# Editing a minibinder against a Sphingomonadales DUF59 protein

The target is a DUF59 domain-containing protein from Sphingomonadales: MNGAGGLVAEIEARLDAILDPCSVAMRDPMGLVEMGLVEDIAIATDGAVTVTLCLTDTSCVHFAGIAAYIKDALLPLAGVSSVDIAHTLDTIWTDERIRRRA

The starting binder has 92 residues: NSPSRREKFYLLHAITLAVLIMAVYPGESEEEVEEFMEEHEDELGEVARRYIREEIKHYKKNPEELREHIRRHPELAREALKLIREFRRRRQ

Structure prediction before any mutation:
Amino acid sequence: MNGAGGLVAEIEARLDAILDPCSVAMRDPMGLVEMGLVEDIAIATDGAVTVTLCLTDTSCVHFAGIAAYIKDALLPLAGVSSVDIAHTLDTIWTDERIRRRA
Amino acid sequence: NSPSRREKFYLLHAITLAVLIMAVYPGESEEEVEEFMEEHEDELGEVARRYIREEIKHYKKNPEELREHIRRHPELAREALKLIREFRRRRQ
């Protein structure tokens, strides 16, 4: 069994398969990780996962939809007992957070 | 962050909030909500429409969460209400 590093990588891959609706509306589709929306991934020893998002707008109405897709993607993973999604207000999203290679 | 990009994201969020208000609270039929989304298809895109379906399910079960979002974001709510009023006016 791979350690927590393997699970983190799998979580990142699954998060990045979820497309950000703002990026698609801009006709430049990006996953949640590529768009810089994932601020932190924390995995407790009991398997509780917390994903902290930095959204493009503090008034983002899509938070509930993003949270639902994240839960659906991560709950089936071995080693994941629960999934919680938080939204940070301490970091402001900017284009500099986009991680797409040119 | 460029003002043009922030303005586009803000507009997308205002359109989405307008859809949620019309779909979750009484006033518009499902057909009218779908028509509104079609009128704003260029701004929304395919993925936002899928998200909106999940968000409608969530807020129908938790309508107070949507009310709280509206209360916390009055400028966005005003923009959403402008869009709804324009939609209703066009249909008279």

The site is mostly helical, centred on target residues Leu19 to Met26 and Asp57 to Tyr69. The binder's first and third helices reach both stretches, while its fourth sits by target Ser59 and Val61. All structures and binding effects here are computed, not measured. Each mutant is built on the best design so far, the incumbent, and edits always refer to the binder.

## Helices 3 and 4 and the edges of the site

The R50N+H69F mutant's predicted binding outperforms the starting design's, making it the incumbent. Binder His69 lay against target Ser59 and Val61, hydrogen bonding to the Ser59 backbone. Phe69 rests on target Cys60 and Val61, plausible partners for a nonpolar ring. Binder position 50 only grazes target Tyr69 before and after, and this pair alone cannot apportion the credit.

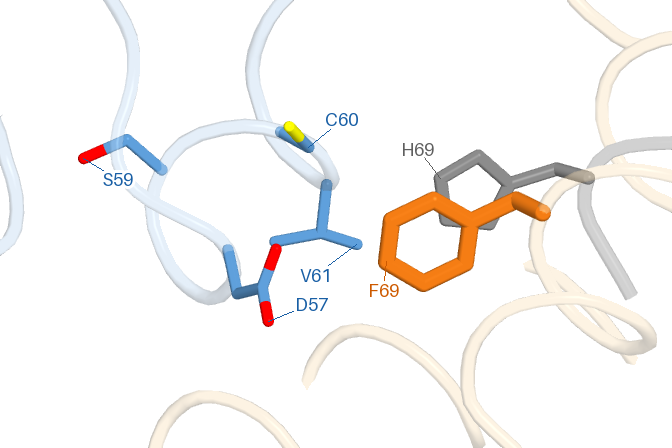
H69F, with the old side chain in gray, the new one in orange and target Asp57, Ser59, Cys60 and Val61 in blue. Only one of the repeated predictions is pictured each time, with dashes for its possible hydrogen bonds; the text goes by what most predictions agree on, which may be fewer bonds.

It seems from the prediction that Y51R+E55D binds far less strongly than the incumbent. Binder Tyr51 hydrogen bonded to the target's Leu19 backbone and nestled among its Pro21, His62, Gly65, Ile66 and Tyr69, while binder Glu55 hydrogen bonded to target His62. The mutant cannot be placed reliably. A charge in the ring's pocket or an acid with shorter reach could be responsible.

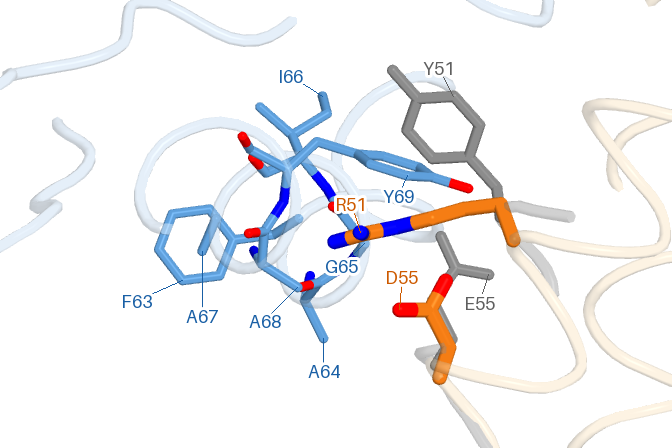
Y51R+E55D laid onto the earlier pose, near target Gly65, Ile66 and Tyr69.

Were the binder to take on K8Y+Y25L+G45Q, the expected result would be improved binding, so all three edits are kept. None of the old residues had a steady target partner. Now binder Tyr8 covers target Ala25 and Met26, Gln45 meets target Val24, and Leu25 still makes no lasting contact. Covering that nonpolar edge may help, although new contacts also appear elsewhere.

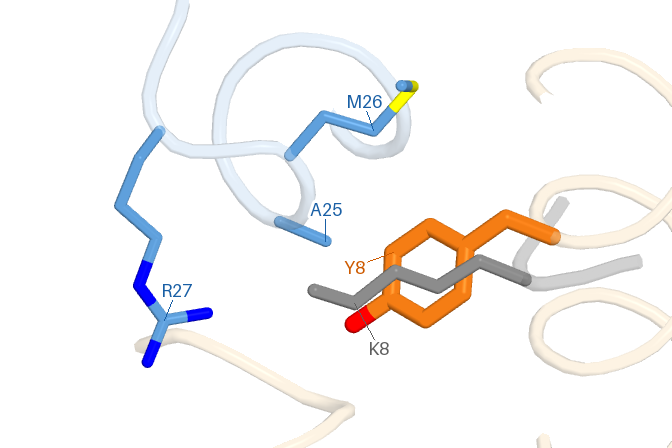
K8Y beside target Ala25, Met26 and Arg27, with the old binder laid onto the new pose.

The Y51W+E54P mutant's modelled binding falls far short of the incumbent's. Binder Trp51 occupies the tyrosine's pocket but loses the bond to target Leu19. Binder Glu54 leaned on target Tyr69, whereas Pro54 only brushes target Ala68. Proline also tends to disrupt helices, so either edit could be costly.

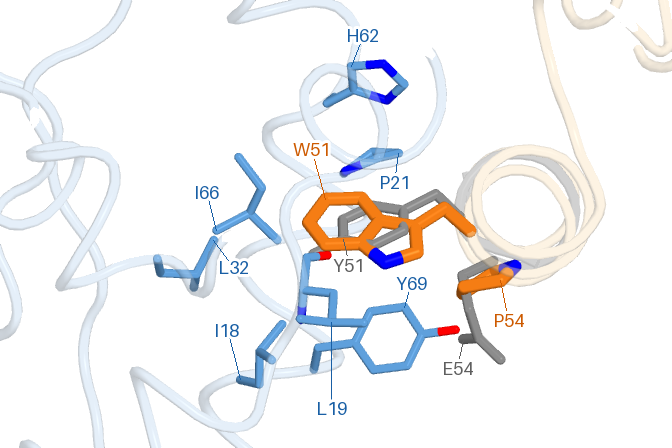
Y51W+E54P with target Leu19, Pro21, His62, Ile66 and Tyr69.

E55L+H58S seems, as modelled, to bind much more weakly than the incumbent. Binder Glu55 bonded to target His62, and both it and binder His58 touched target Ala64. Leucine's side chain cannot hydrogen bond and serine has little reach, but without a dependable pose these remain guesses.

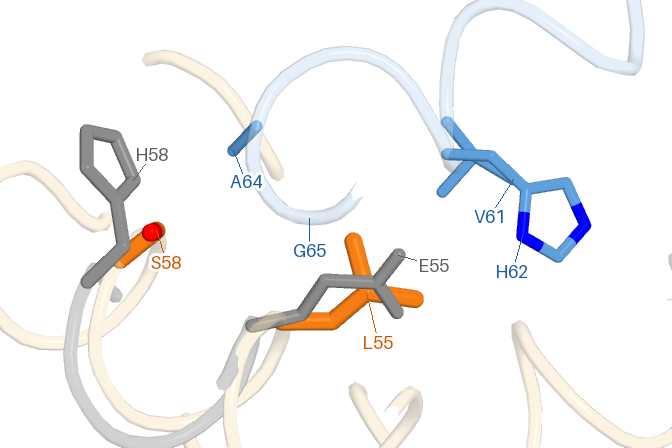
E55L+H58S with target Val61, His62, Ala64 and Gly65.

Were the binder to take on N50R, restoring its original arginine, the predicted result would be weaker binding. Both side chains merely skim target Tyr69, so local contacts do not explain it. Farther off, binder Arg5 loses a salt bridge to target Asp95 while binder Arg72 gains one to target Asp57. Asn50 stays, and may account for some of the first mutant's gain.

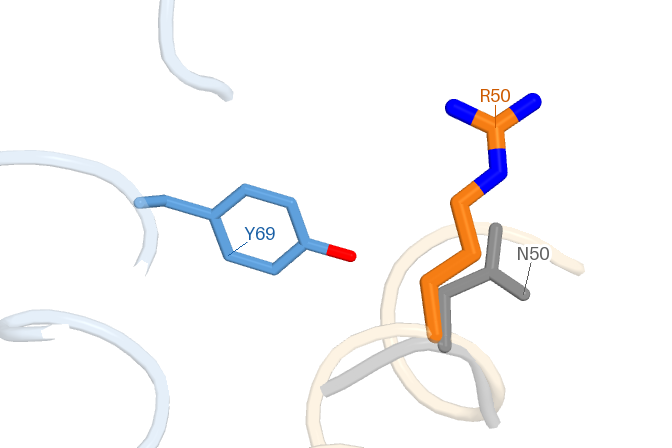
N50R beside target Tyr69.

## Helices 1 and 3 around target Pro21 and His62

The R6Q+A48G mutant outperforms the incumbent in predicted binding and replaces it. Binder Gln6 just reaches target Asp95, where Arg6 had no steady partner, and position 48 stays at the fringe of target Pro21. Such faint contacts explain little. The benefit may be indirect, since binder Gln45 gains a hydrogen bond to the target's Val24 backbone and binder His73 gains one to target Asp57.

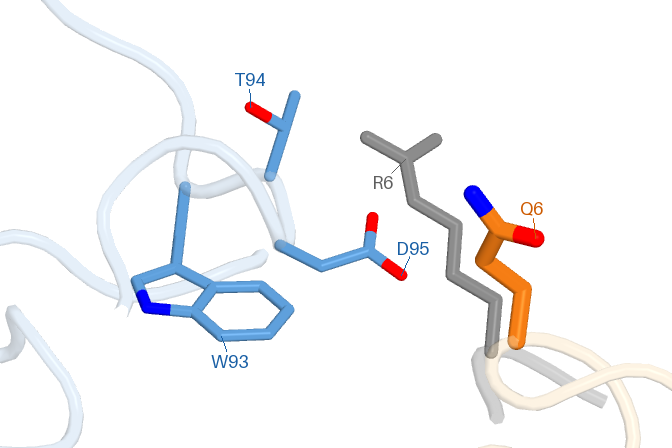
R6Q near target Trp93, Thr94 and Asp95.

It seems that L20R+Y51N binds far less strongly than the incumbent in the prediction. No trustworthy arrangement emerges. Binder Leu20 only brushed target Val61, but Tyr51 filled a pocket that asparagine is probably too small for. The added charge at position 20 may also contribute.

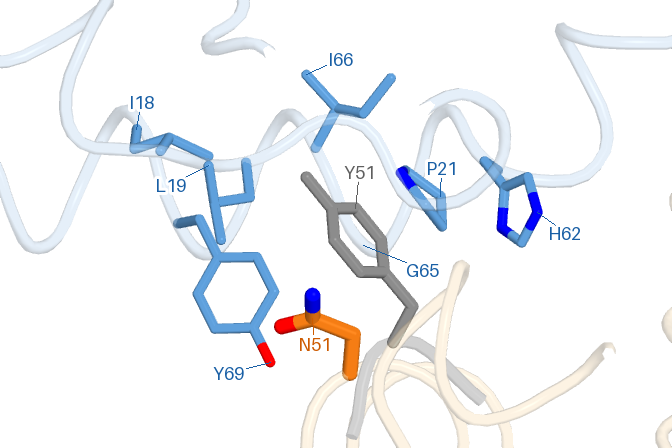
Y51N laid onto the earlier pose, among target Leu19, Pro21, Gly65, Ile66 and Tyr69.

Taking on L17M+E55W would bring a large loss of predicted binding. Binder Leu17 sat against target Val61, and Glu55 bonded to target His62. The new contacts are too uncertain to read. Every replacement of Glu55 has now accompanied a steep drop, suggesting that its length and polarity matter, though each came with another edit.

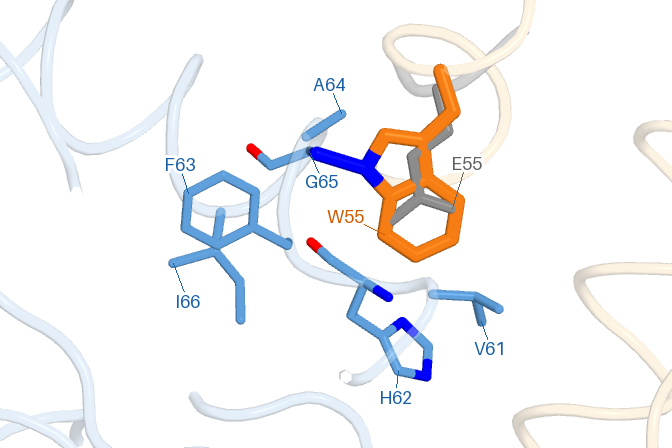
E55W with target Val61, His62, Ala64 and Gly65.

The F9Y+L12K mutant's computed binding badly underperforms the incumbent's. Binder Tyr9 keeps target Cys22 and Met26 but lets go of Met35 and Trp93. Binder Lys12 stays on target Ala25 and trades leucine's contact with Cys22 for a hydrogen bond to His62. That bond may not repay the cost of putting a charge against a largely nonpolar patch.

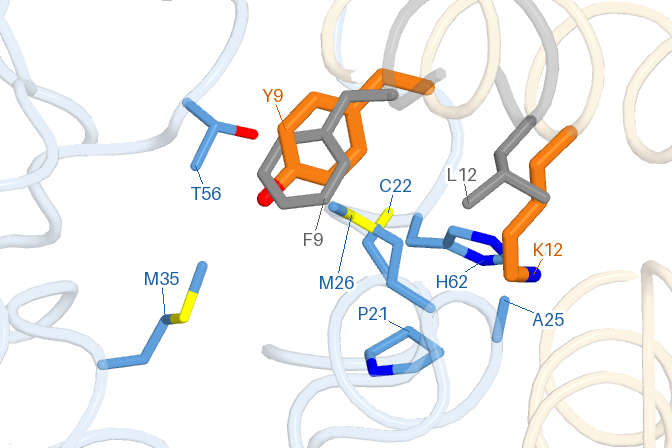
F9Y+L12K with target Cys22, Ala25, Met26, Met35 and His62.

As modelled, L20V+Y51F appears to bind far more weakly than the incumbent. Binder Phe51 keeps the tyrosine's packing partners but lacks the hydroxyl that bonded to target Leu19. Val20 gives up a marginal touch on target Val61, and binder Glu55 shifts its hydrogen bond from target His62 to the Gly65 backbone. The missing hydroxyl is the natural suspect, though L20V cannot be cleared.

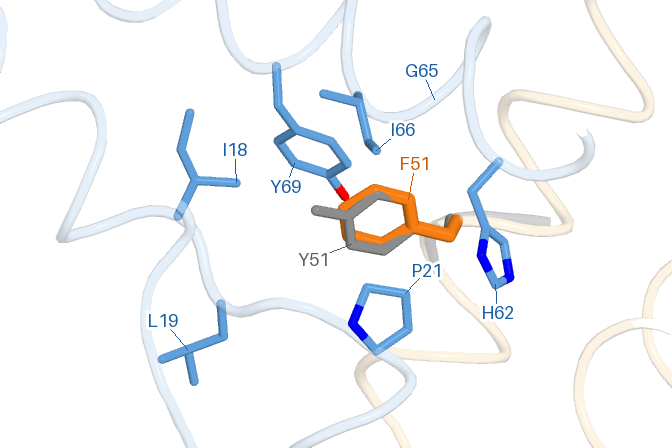
Y51F among target Leu19, Pro21, His62, Gly65, Ile66 and Tyr69.

Were the binder to adopt H13F, the expected result would be a loss of binding strength. Binder His13 hydrogen bonded to target Thr58. Phe13 gives up that residue and spreads onto target Cys60 and His62, while binder His73 loses its hold on target Asp57. The added nonpolar surface apparently does not make up for those polar contacts.

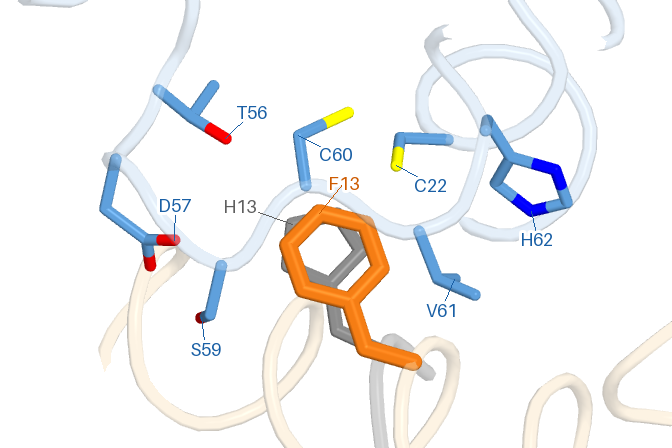
H13F with target Cys22, Asp57, Ser59, Cys60, Val61 and His62.

The Y51I mutant's predicted binding underperforms the incumbent's. Binder Ile51 still touches target Pro21 and Gly65, but misses Ile66, Tyr69 and the Leu19 backbone. This lone edit supports a preference for tyrosine, probably because it supplies both ring and hydrogen bond. The drop is smaller than for the paired tryptophan and phenylalanine mutants, so the missing bond alone may not explain those.

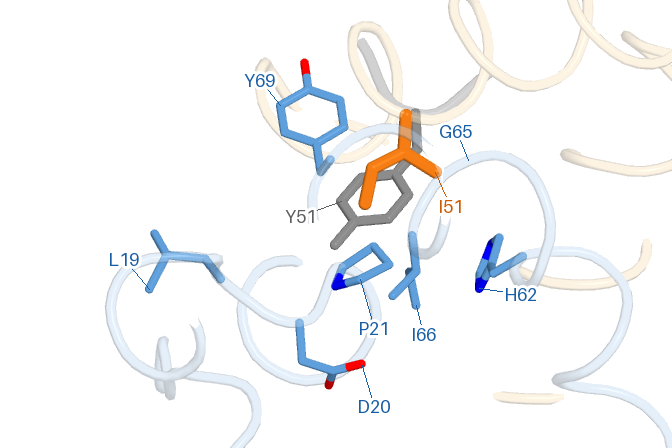
Y51I among target Leu19, Pro21, Gly65, Ile66 and Tyr69.

It seems from the prediction that E54R binds about as strongly as the incumbent, so Glu54 stays. Binder Arg54 still leans on target Tyr69 and adds a salt bridge to target Asp72, while the binder's Asn50 backbone loses its bond to that tyrosine. The changes may cancel, or the bridge may be worth little in competition with water.

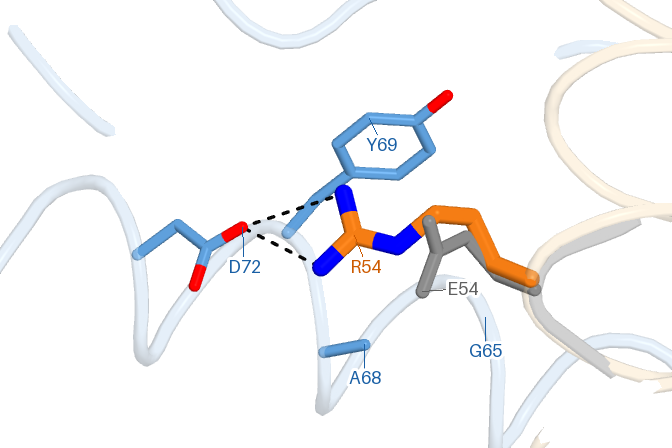
E54R with target Gly65, Ala68, Tyr69 and Asp72.

## Helix 1 over target Cys22, Ala25 and Met26

Were the binder to take on Y8Q+F9Y, predicted binding would be essentially unchanged, and neither edit is kept. Binder Gln8 holds target Met26 but loses Ala25. Tyr9 this time retains all of phenylalanine's partners: target Cys22, Met26, Met35 and Trp93. Unless the edits offset each other, F9Y is tolerable, which points to L12K in the earlier pair.

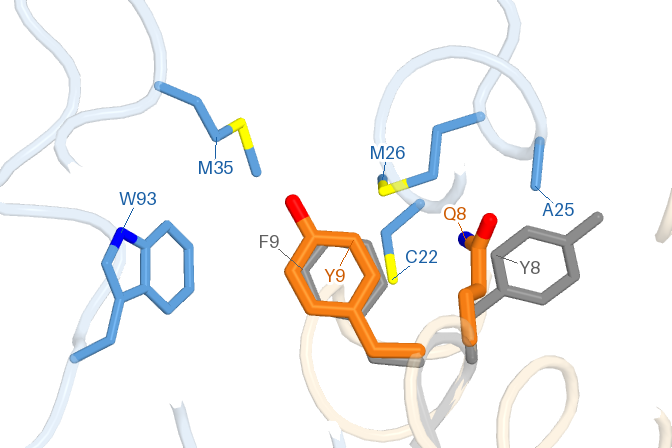
Y8Q+F9Y with target Cys22, Ala25, Met26, Met35 and Trp93.

The L12F mutant's computed binding surpasses the incumbent's, and the edit is carried forward. Binder Leu12 touched target Cys22 and Ala25, and Phe12 extends to Pro21 and His62 as well. Bridging both stretches of the site seems to outweigh the losses nearby, where binder Phe9 leaves target Met35 and Trp93 and binder Arg5 loses its salt bridge to target Asp95.

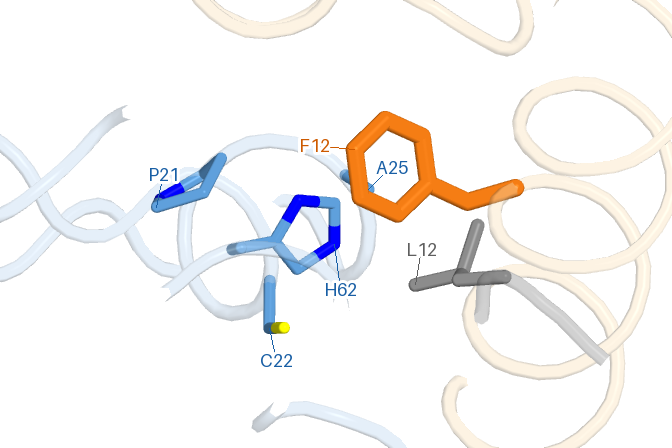
L12F among target Pro21, Cys22, Ala25 and His62.

F9Y+F12V appears, as modelled, to bind far less strongly than the incumbent. Binder Val12 reaches only target Ala25, and Tyr9 keeps target Cys22 and Met26 but loses Thr58. Since F9Y was tolerated in another pairing, the likelier cause is that valine leaves the ring's space unfilled.

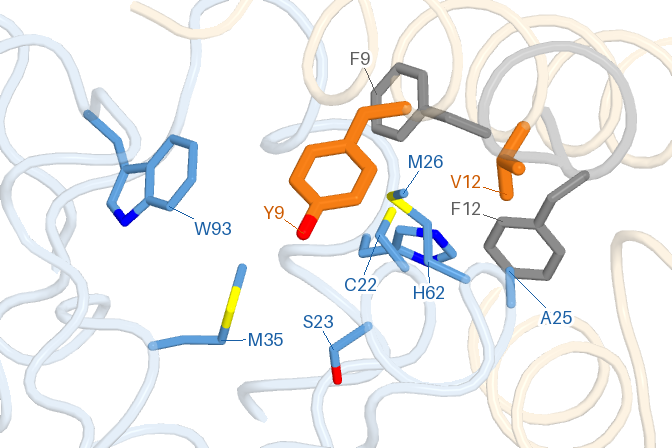
F9Y+F12V with target Cys22, Ala25, Met26 and His62.

## The whole interface

The best design carries R6Q+K8Y+L12F+Y25L+G45Q+A48G+R50N+H69F. Its interface is confidently modelled, and it is predicted to bind far better than the start.

Its sequence is: NSPSRQEYFYLFHAITLAVLIMAVLPGESEEEVEEFMEEHEDELQEVGRNYIREEIKHYKKNPEELREFIRRHPELAREALKLIREFRRRRQ

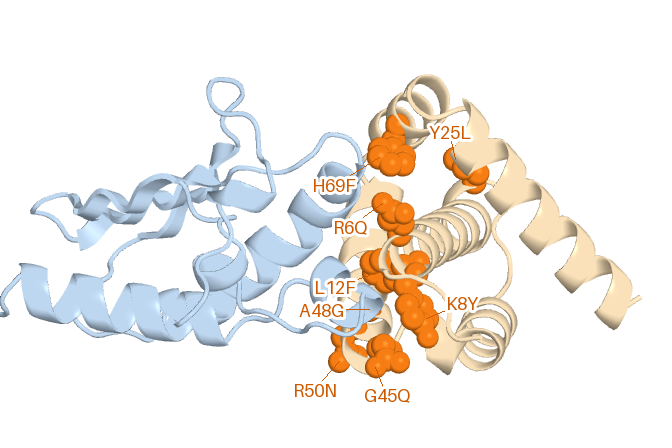
The final complex, with the target in pale blue, the binder in pale orange and side chains that differ from the start as orange spheres.

The predictions favor two aromatic anchors on the binder. Phe12 spans target Pro21, Cys22, Ala25 and His62, while Tyr51 sits among target Pro21, Gly65, Ile66 and Tyr69 and bonds to the Leu19 backbone. Beside them, the predictions favor polar partners for target His62: histidine at binder position 13 and, on evidence from paired edits only, glutamate at 55.

Around the edge, asparagine is preferred to arginine at binder position 50, for unclear reasons. Binder Phe69, Tyr8 and Gln45 all touch the target and arrived in favorable combinations, but their individual worth is unresolved. Positions 8, 9 and 54 appear to allow some variation.

To preserve predicted binding, avoid a small or charged residue at binder position 12, replacing Tyr51, trading away the hydrogen bonds at 13 and 55, and probably proline within the third helix. An extra salt bridge or a broader contact does not guarantee a gain, so check what each edit gives up elsewhere.